The starting design was a 69-residue helical minibinder directed against a bacterial thioesterase domain-containing protein. All structures and binding changes described here were computed, not observed experimentally.

Target sequence: MTSYRYGVASLAETAEMSGKAVLEAIIDGRLPQPPISQVLGFWLTEVGDGFAVFEGDPGAHLFNPMGTVHGGWALTLIDSATGCAANSVLPAGTAYTTVETKGNFSRPIKADTGRVRAEGRVISQGRQIITTEARVLAADGRVLAHGTSTLLVLGPAKPVQGK

Starting design: GDAEVLRIGFRLSDAMEADDTDRARRLMEELREEGERSRSASNAGSIQQVVANILFIVELWLERVRAAH

In silico complex, binder last:
Amino acid sequence: MTSYRYGVASLAETAEMSGKAVLEAIIDGRLPQPPISQVLGFWLTEVGDGFAVFEGDPGAHLFNPMGTVHGGWALTLIDSATGCAANSVLPAGTAYTTVETKGNFSRPIKADTGRVRAEGRVISQGRQIITTEARVLAADGRVLAHGTSTLLVLGPAKPVQGK
Amino acid sequence: GDAEVLRIGFRLSDAMEADDTDRARRLMEELREEGERSRSASNAGSIQQVVANILFIVELWLERVRAAH
Repeated sequence: MTSYRYGVASLAETAEMSGKAVLEAIIDGRLPQPPISQVLGFWLTEVGDGFAVFEGDPGAHLFNPMGTVHGGWALTLIDSATGCAANSVLPAGTAYTTVETKGNFSRPIKADTGRVRAEGRVISQGRQIITTEARVLAADGRVLAHGTSTLLVLGPAKPVQGK
Repeated sequence: GDAEVLRIGFRLSDAMEADDTDRARRLMEELREEGERSRSASNAGSIQQVVANILFIVELWLERVRAAH
């Protein structure tokens, strides 16, 4: 079982790193996993160009009153995977924010579902808008949930000294 | 609503790209006013969160511009 560090990296640590480089550093343990991952039990495990993967372990601590994993857990995986996929194509200093995330729940997630994999990817990258999608998959490849997300790119924060 | 918030967001992004801090501050006021007009919308909670996130990012950018000079 891997022991993760959790925290929010300082702006000084990441100011000159591309979005992809920041995500690689999280995966490699050079930067901490986001604090929400400690609470919800999912972690960033892969990144590419316009692509990101979270993996998570469902369990009873995530149950709604009916004894299945709360849909919000899956929705947060979709939001995390799509957000990181978008971040992976952004240069250093560029800010972004999610303006909409939508999830569709295809199958219940139960205590015996096992480790899930949320794969996010960029559908379209414009200057100010990135559209993305994600799938939440069981180990056997069945789709448990899927969704989309739209992100607003907020102007390039120019490097000090124009680097 | 949603459409107005997004349009102001686009204008804020343009102001940041142009390094136009005065325009960004005016647009932040427009964004706050649009957030207030949207309090009665059926999706008011998600609108308020988007407004807050945009304002936070722009305020952080303004602080960096001030500190750099």

The binder engaged the target through helices 1 and 3. On helix 1, Phe10 lay against target Gln128, Ile129 and Leu152, Ser13 hydrogen-bonded to the target backbone, and Met16 rested on target Leu154 and Gly155. Asp14 and Glu17 both formed salt bridges with Arg127 in a target loop. On helix 3, Val50, Ile54 and Ile57 covered the target's strands.

## Gly1Ser and Phe10Asp

In the Gly1Ser/Phe10Asp variant, predicted recognition of the target was far poorer than in the starting design, which remained the template. No reliable complex was modelled. Gly1 had made no stable contact, so the likelier cause was the exchange of an aromatic ring for a charge beside nonpolar target Ile129 and Leu152.

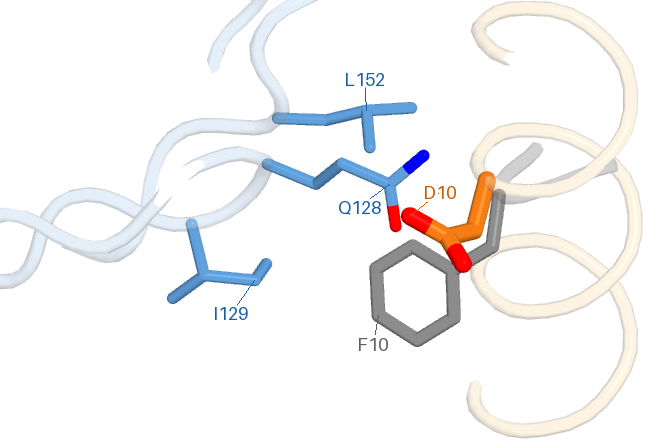
Phe10Asp, overlaid on the template's pose, near target Gln128, Ile129 and Leu152 (old side chain gray, new orange, target residues blue). Each close-up shows one of several predicted models, with close polar atoms joined by dashes; the discussion ignores those that don't recur across predictions.

## Gly9Phe and Glu17Trp

For Gly9Phe with Glu17Trp, the computed consequence for complex formation was a loss, and the binder's placement became uncertain. Gly9 had only grazed target Leu152 and Leu154, perhaps leaving little room for a ring. Tryptophan could not reproduce the salt bridge from Glu17 to target Arg127.

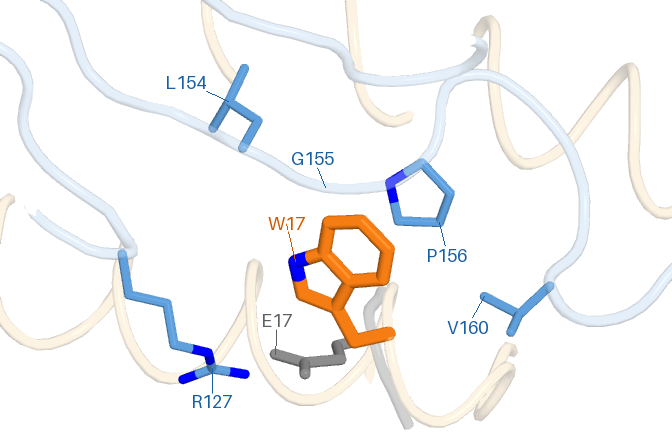
Glu17Trp with target Arg127, Gly155 and Pro156.

## Val50Tyr

Carrying Val50Tyr, the binder was predicted to bind worse than the template. Val50 had rested on Val99 in a target strand. The much larger phenol may not have fitted there, although no dependable pose was available to show this.

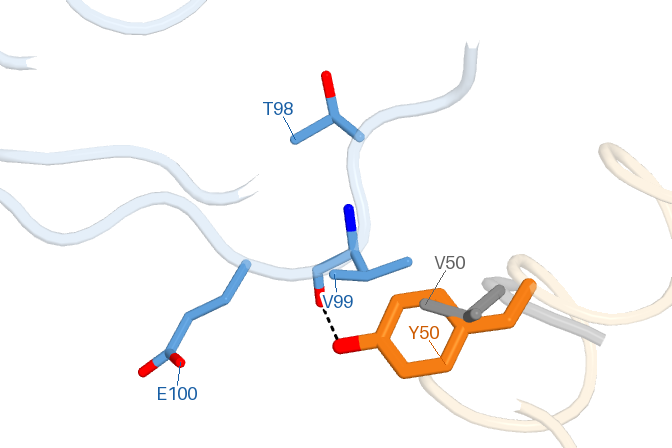
Val50Tyr with target Thr98, Val99 and Glu100.

## Phe10Trp and Ile57Ala

In the Phe10Trp/Ile57Ala variant, modelled recognition was far poorer, with no credible bound arrangement. Tryptophan enlarged the ring facing target Ile129 and Leu152, while alanine removed most of the side chain covering target Ala95, Thr97 and Leu154. Crowding, a cavity or both could have been responsible.

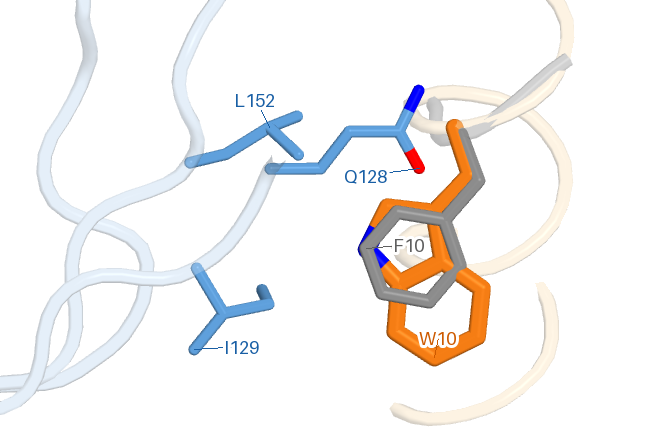
Phe10Trp with target Gln128, Ile129 and Leu152.

## Asp19Gly and Ile54Val

Asp19Gly with Ile54Val produced a predicted gain in complex formation, and this variant became the template. Position 54 shifted its packing from target Leu152 to Leu154. Loop residue 19, previously without a stable contact, now brushed target Lys158. Binder Met16 also gained packing on target Ala157 and a backbone-to-backbone hydrogen bond with target Lys158. Glycine's flexibility may have let the end of helix 1 settle closer, but neither replacement was tested alone.

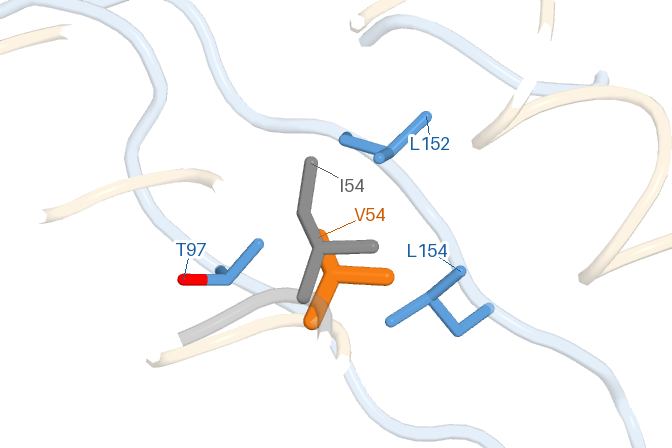
Ile54Val with target Thr97, Leu152 and Leu154.

## Ile57Leu

With Ile57Leu, the binder was expected to bind worse than the template. Leucine kept the contacts with target Ala95 and Leu154 and added target Thr97. However, binder Met16 lost its interactions with target Ala157 and Lys158, suggesting that altered branching on helix 3 disturbed the seating of helix 1.

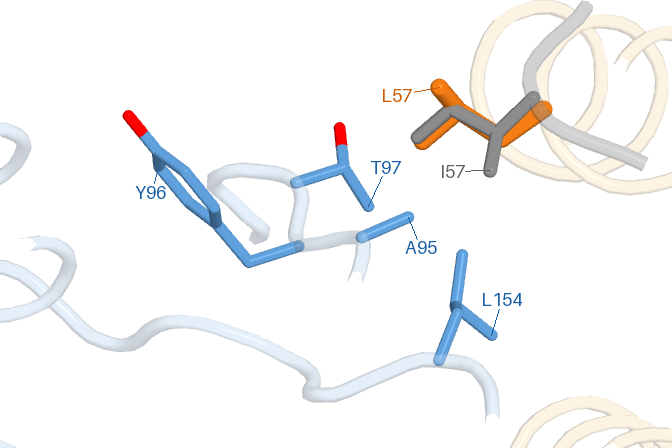
Ile57Leu with target Ala95, Thr97 and Leu154.

## Trp61Val and Arg64Glu

In the Trp61Val/Arg64Glu variant, predicted recognition was far poorer, and the binder could not be placed reliably. In the template, Trp61 had lain against target Ala157, and Arg64 against target Leu11 and Val160. Shortening both side chains probably removed packing from the end of helix 3, and the charge reversal may also have contributed.

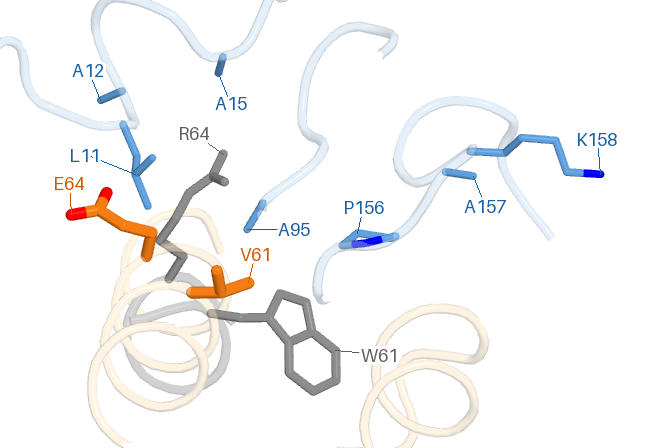
Trp61Val and Arg64Glu with target Leu11, Ala157 and Lys158.

## Asp14Glu and Ile57Trp

For Asp14Glu with Ile57Trp, the computed result was a large loss in complex formation, without a well-defined pose. Glutamate kept the charge that had paired with target Arg127 but extended its reach. Tryptophan, the more drastic change, may have been too bulky for the site at target Ala95 and Leu154.

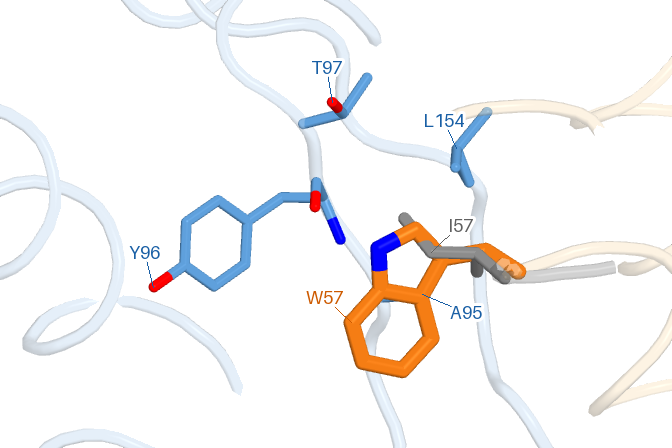
Ile57Trp with target Ala95, Thr97 and Leu154.

## Asn53Phe and Ile57Pro

Carrying Asn53Phe and Ile57Pro, the binder was predicted to bind far worse than the template, and no trustworthy complex emerged. Phenylalanine lacked the amide of Asn53, which had hydrogen-bonded to target Thr97. Proline, having no backbone NH, probably distorted helix 3 where it crossed the target's strands.

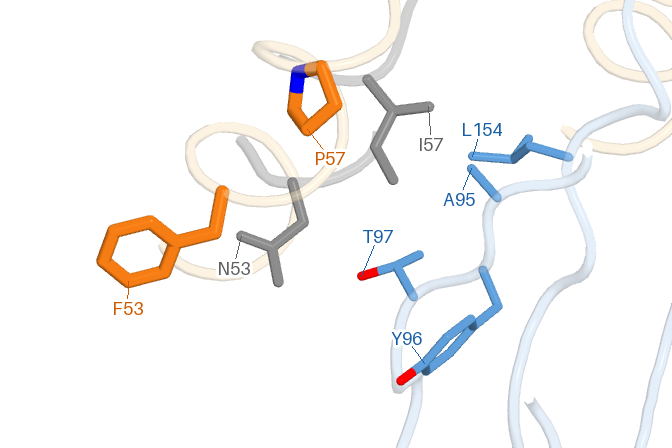
Asn53Phe and Ile57Pro, overlaid on the template's pose, with target Ala95, Thr97 and Leu154.

## Phe10Leu and Val50Thr

In the Phe10Leu/Val50Thr variant, modelled recognition was poorer. Both positions kept their target partners, but leucine offered less surface and threonine placed a hydroxyl by nonpolar target Val99, either of which could have been costly. Binder Ser13 also traded contacts with target Leu154 and Gly155 for target Gln128.

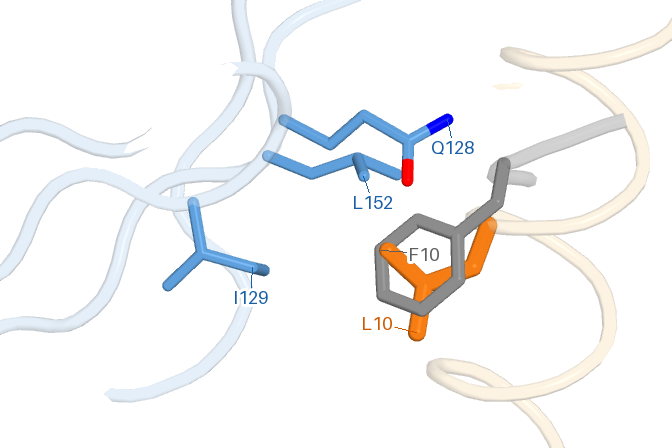
Phe10Leu with target Gln128, Ile129 and Leu152.

## Asp2Leu

The predicted effect of Asp2Leu on complex formation was a gain, and the replacement entered the template. Asp2, at the start of helix 1, had no persistent partner, whereas leucine reached target Val99. It probably extended the hydrophobic cover that binder Val50 already gave this residue.

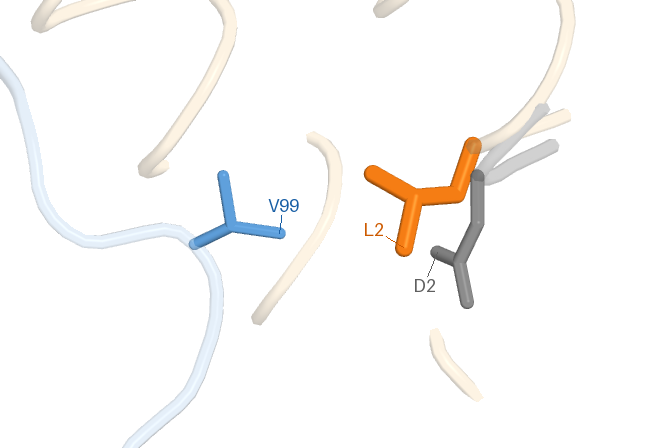
Asp2Leu with target Val99.

## Ala18Tyr and Ile57Val

With Ala18Tyr and Ile57Val, the binder was expected to bind far worse than the template. Tyr18 lost alanine's marginal contact with target Lys158, and Val57 retained target Ala95 and Leu154 but not Thr97. Binder Glu17 also ceased to pack against target Gly155 and Pro156. These modest changes did not fully explain so large a drop.

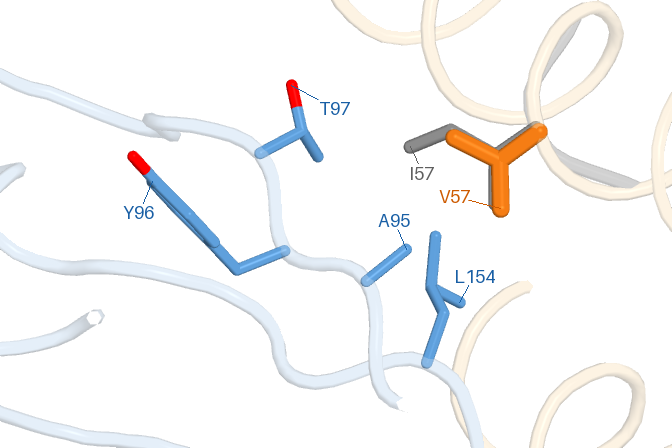
Ile57Val with target Ala95, Thr97 and Leu154.

## Phe10Asn and Ile57Lys

In the Phe10Asn/Ile57Lys variant, computed recognition was far poorer, and the binding mode was unresolved. Each interface helix lost a hydrophobic side chain. Burying an amide against target Ile129 and Leu152, or a charge against target Ala95 and Leu154, would presumably carry a desolvation cost.

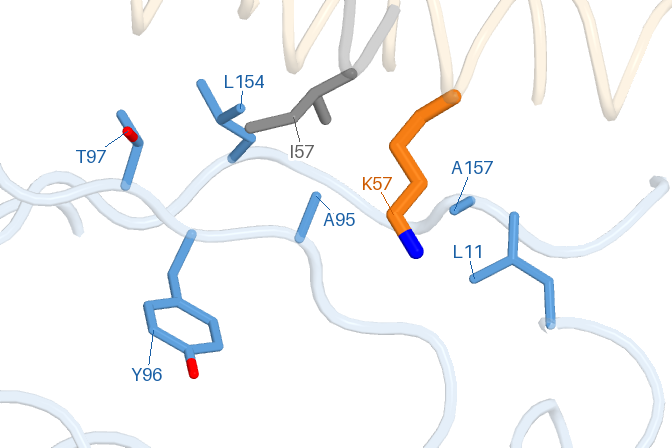
Ile57Lys with target Ala95, Thr97 and Leu154.

## Asp14Phe

Asp14Phe led to a large predicted loss in complex formation. The ring lay against target Arg127, but aspartate's salt bridge to that residue and its hydrogen bond to target Gln128 were gone. Packing apparently could not substitute for polar pairing with this loop.

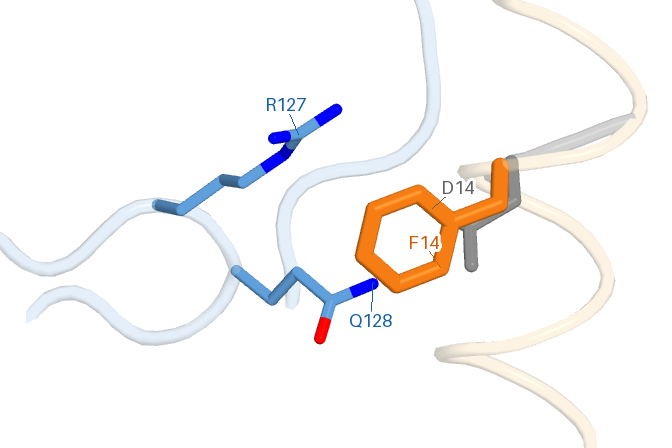
Asp14Phe with target Arg127 and Gln128.

## Ser46Gln and His69Gln

Carrying Ser46Gln and His69Gln, the binder was predicted to bind better than the template, and both replacements were kept. Ser46, on helix 3, had made no lasting contact, whereas the longer glutamine hydrogen-bonded to the backbone of target Val99. Terminal residue 69 lost its contact with target Lys163. The new hydrogen bond was the more plausible cause, although its effect was not isolated.

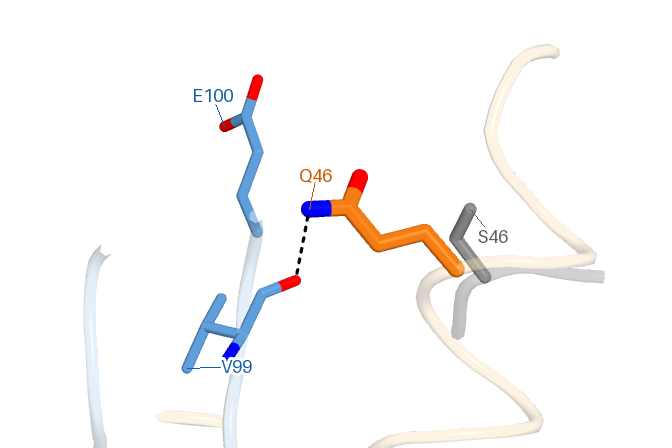
Ser46Gln with target Val99 and Glu100.

## Trp61Ser

In the Trp61Ser variant, predicted recognition was far poorer. Serine scarcely reached target Ala157, where the indole had rested. Binder Met16 and Ile57 lost contact with target Leu154 and Ala95, respectively. New contacts along helix 3, including binder Leu60 with target Leu11, evidently did not compensate.

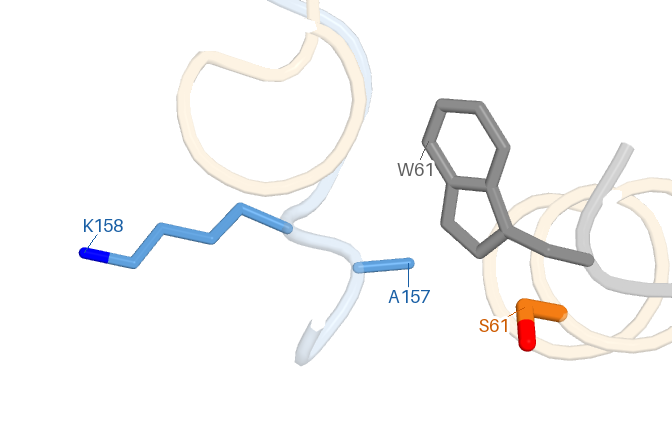
Trp61Ser with target Ala157 and Lys158.

## Final design and interface preferences

The best design combined Asp2Leu, Asp19Gly, Ser46Gln, Ile54Val and His69Gln, and was predicted to bind far better than the starting design.

Final sequence: GLAEVLRIGFRLSDAMEAGDTDRARRLMEELREEGERSRSASNAGQIQQVVANVLFIVELWLERVRAAQ

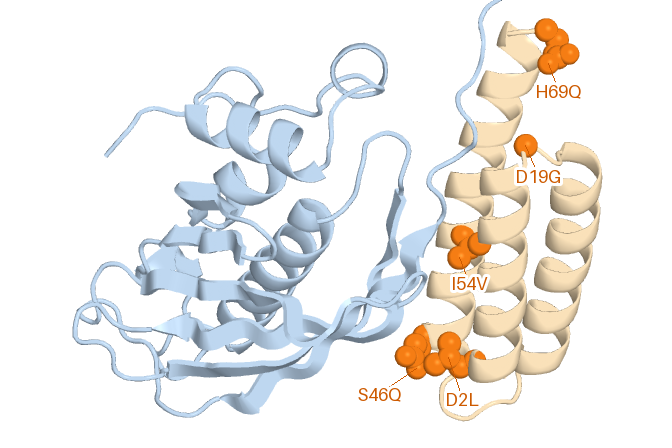
The final complex, with the target pale blue, the binder pale orange and side chains differing from the start shown as orange spheres.

Over the target's strands, the predictions favored fitted hydrophobic side chains: Leu2 and compact Val50 on target Val99, Phe10 on target Ile129 and Leu152, and Val54 and Ile57 on target Leu154. Every variant altering Phe10 or Ile57 ranked lower, although only Ile57Leu was tested alone. At target Ala157, the large ring of Trp61 was preferred.

The favored polar contacts were acidic Asp14 and Glu17 with target Arg127, and the amides Gln46 and Asn53 with the target's Val99 backbone and Thr97. Of these, only Asp14 was examined singly. Loop glycine at position 19, introduced with Val54, accompanied backbone pairing between binder Met16 and target Lys158.

The predictions argued against added bulk at positions 50 and 57, polar or charged groups at 10 and 57, proline at 57, a small residue at 61, and removal of the acids facing target Arg127.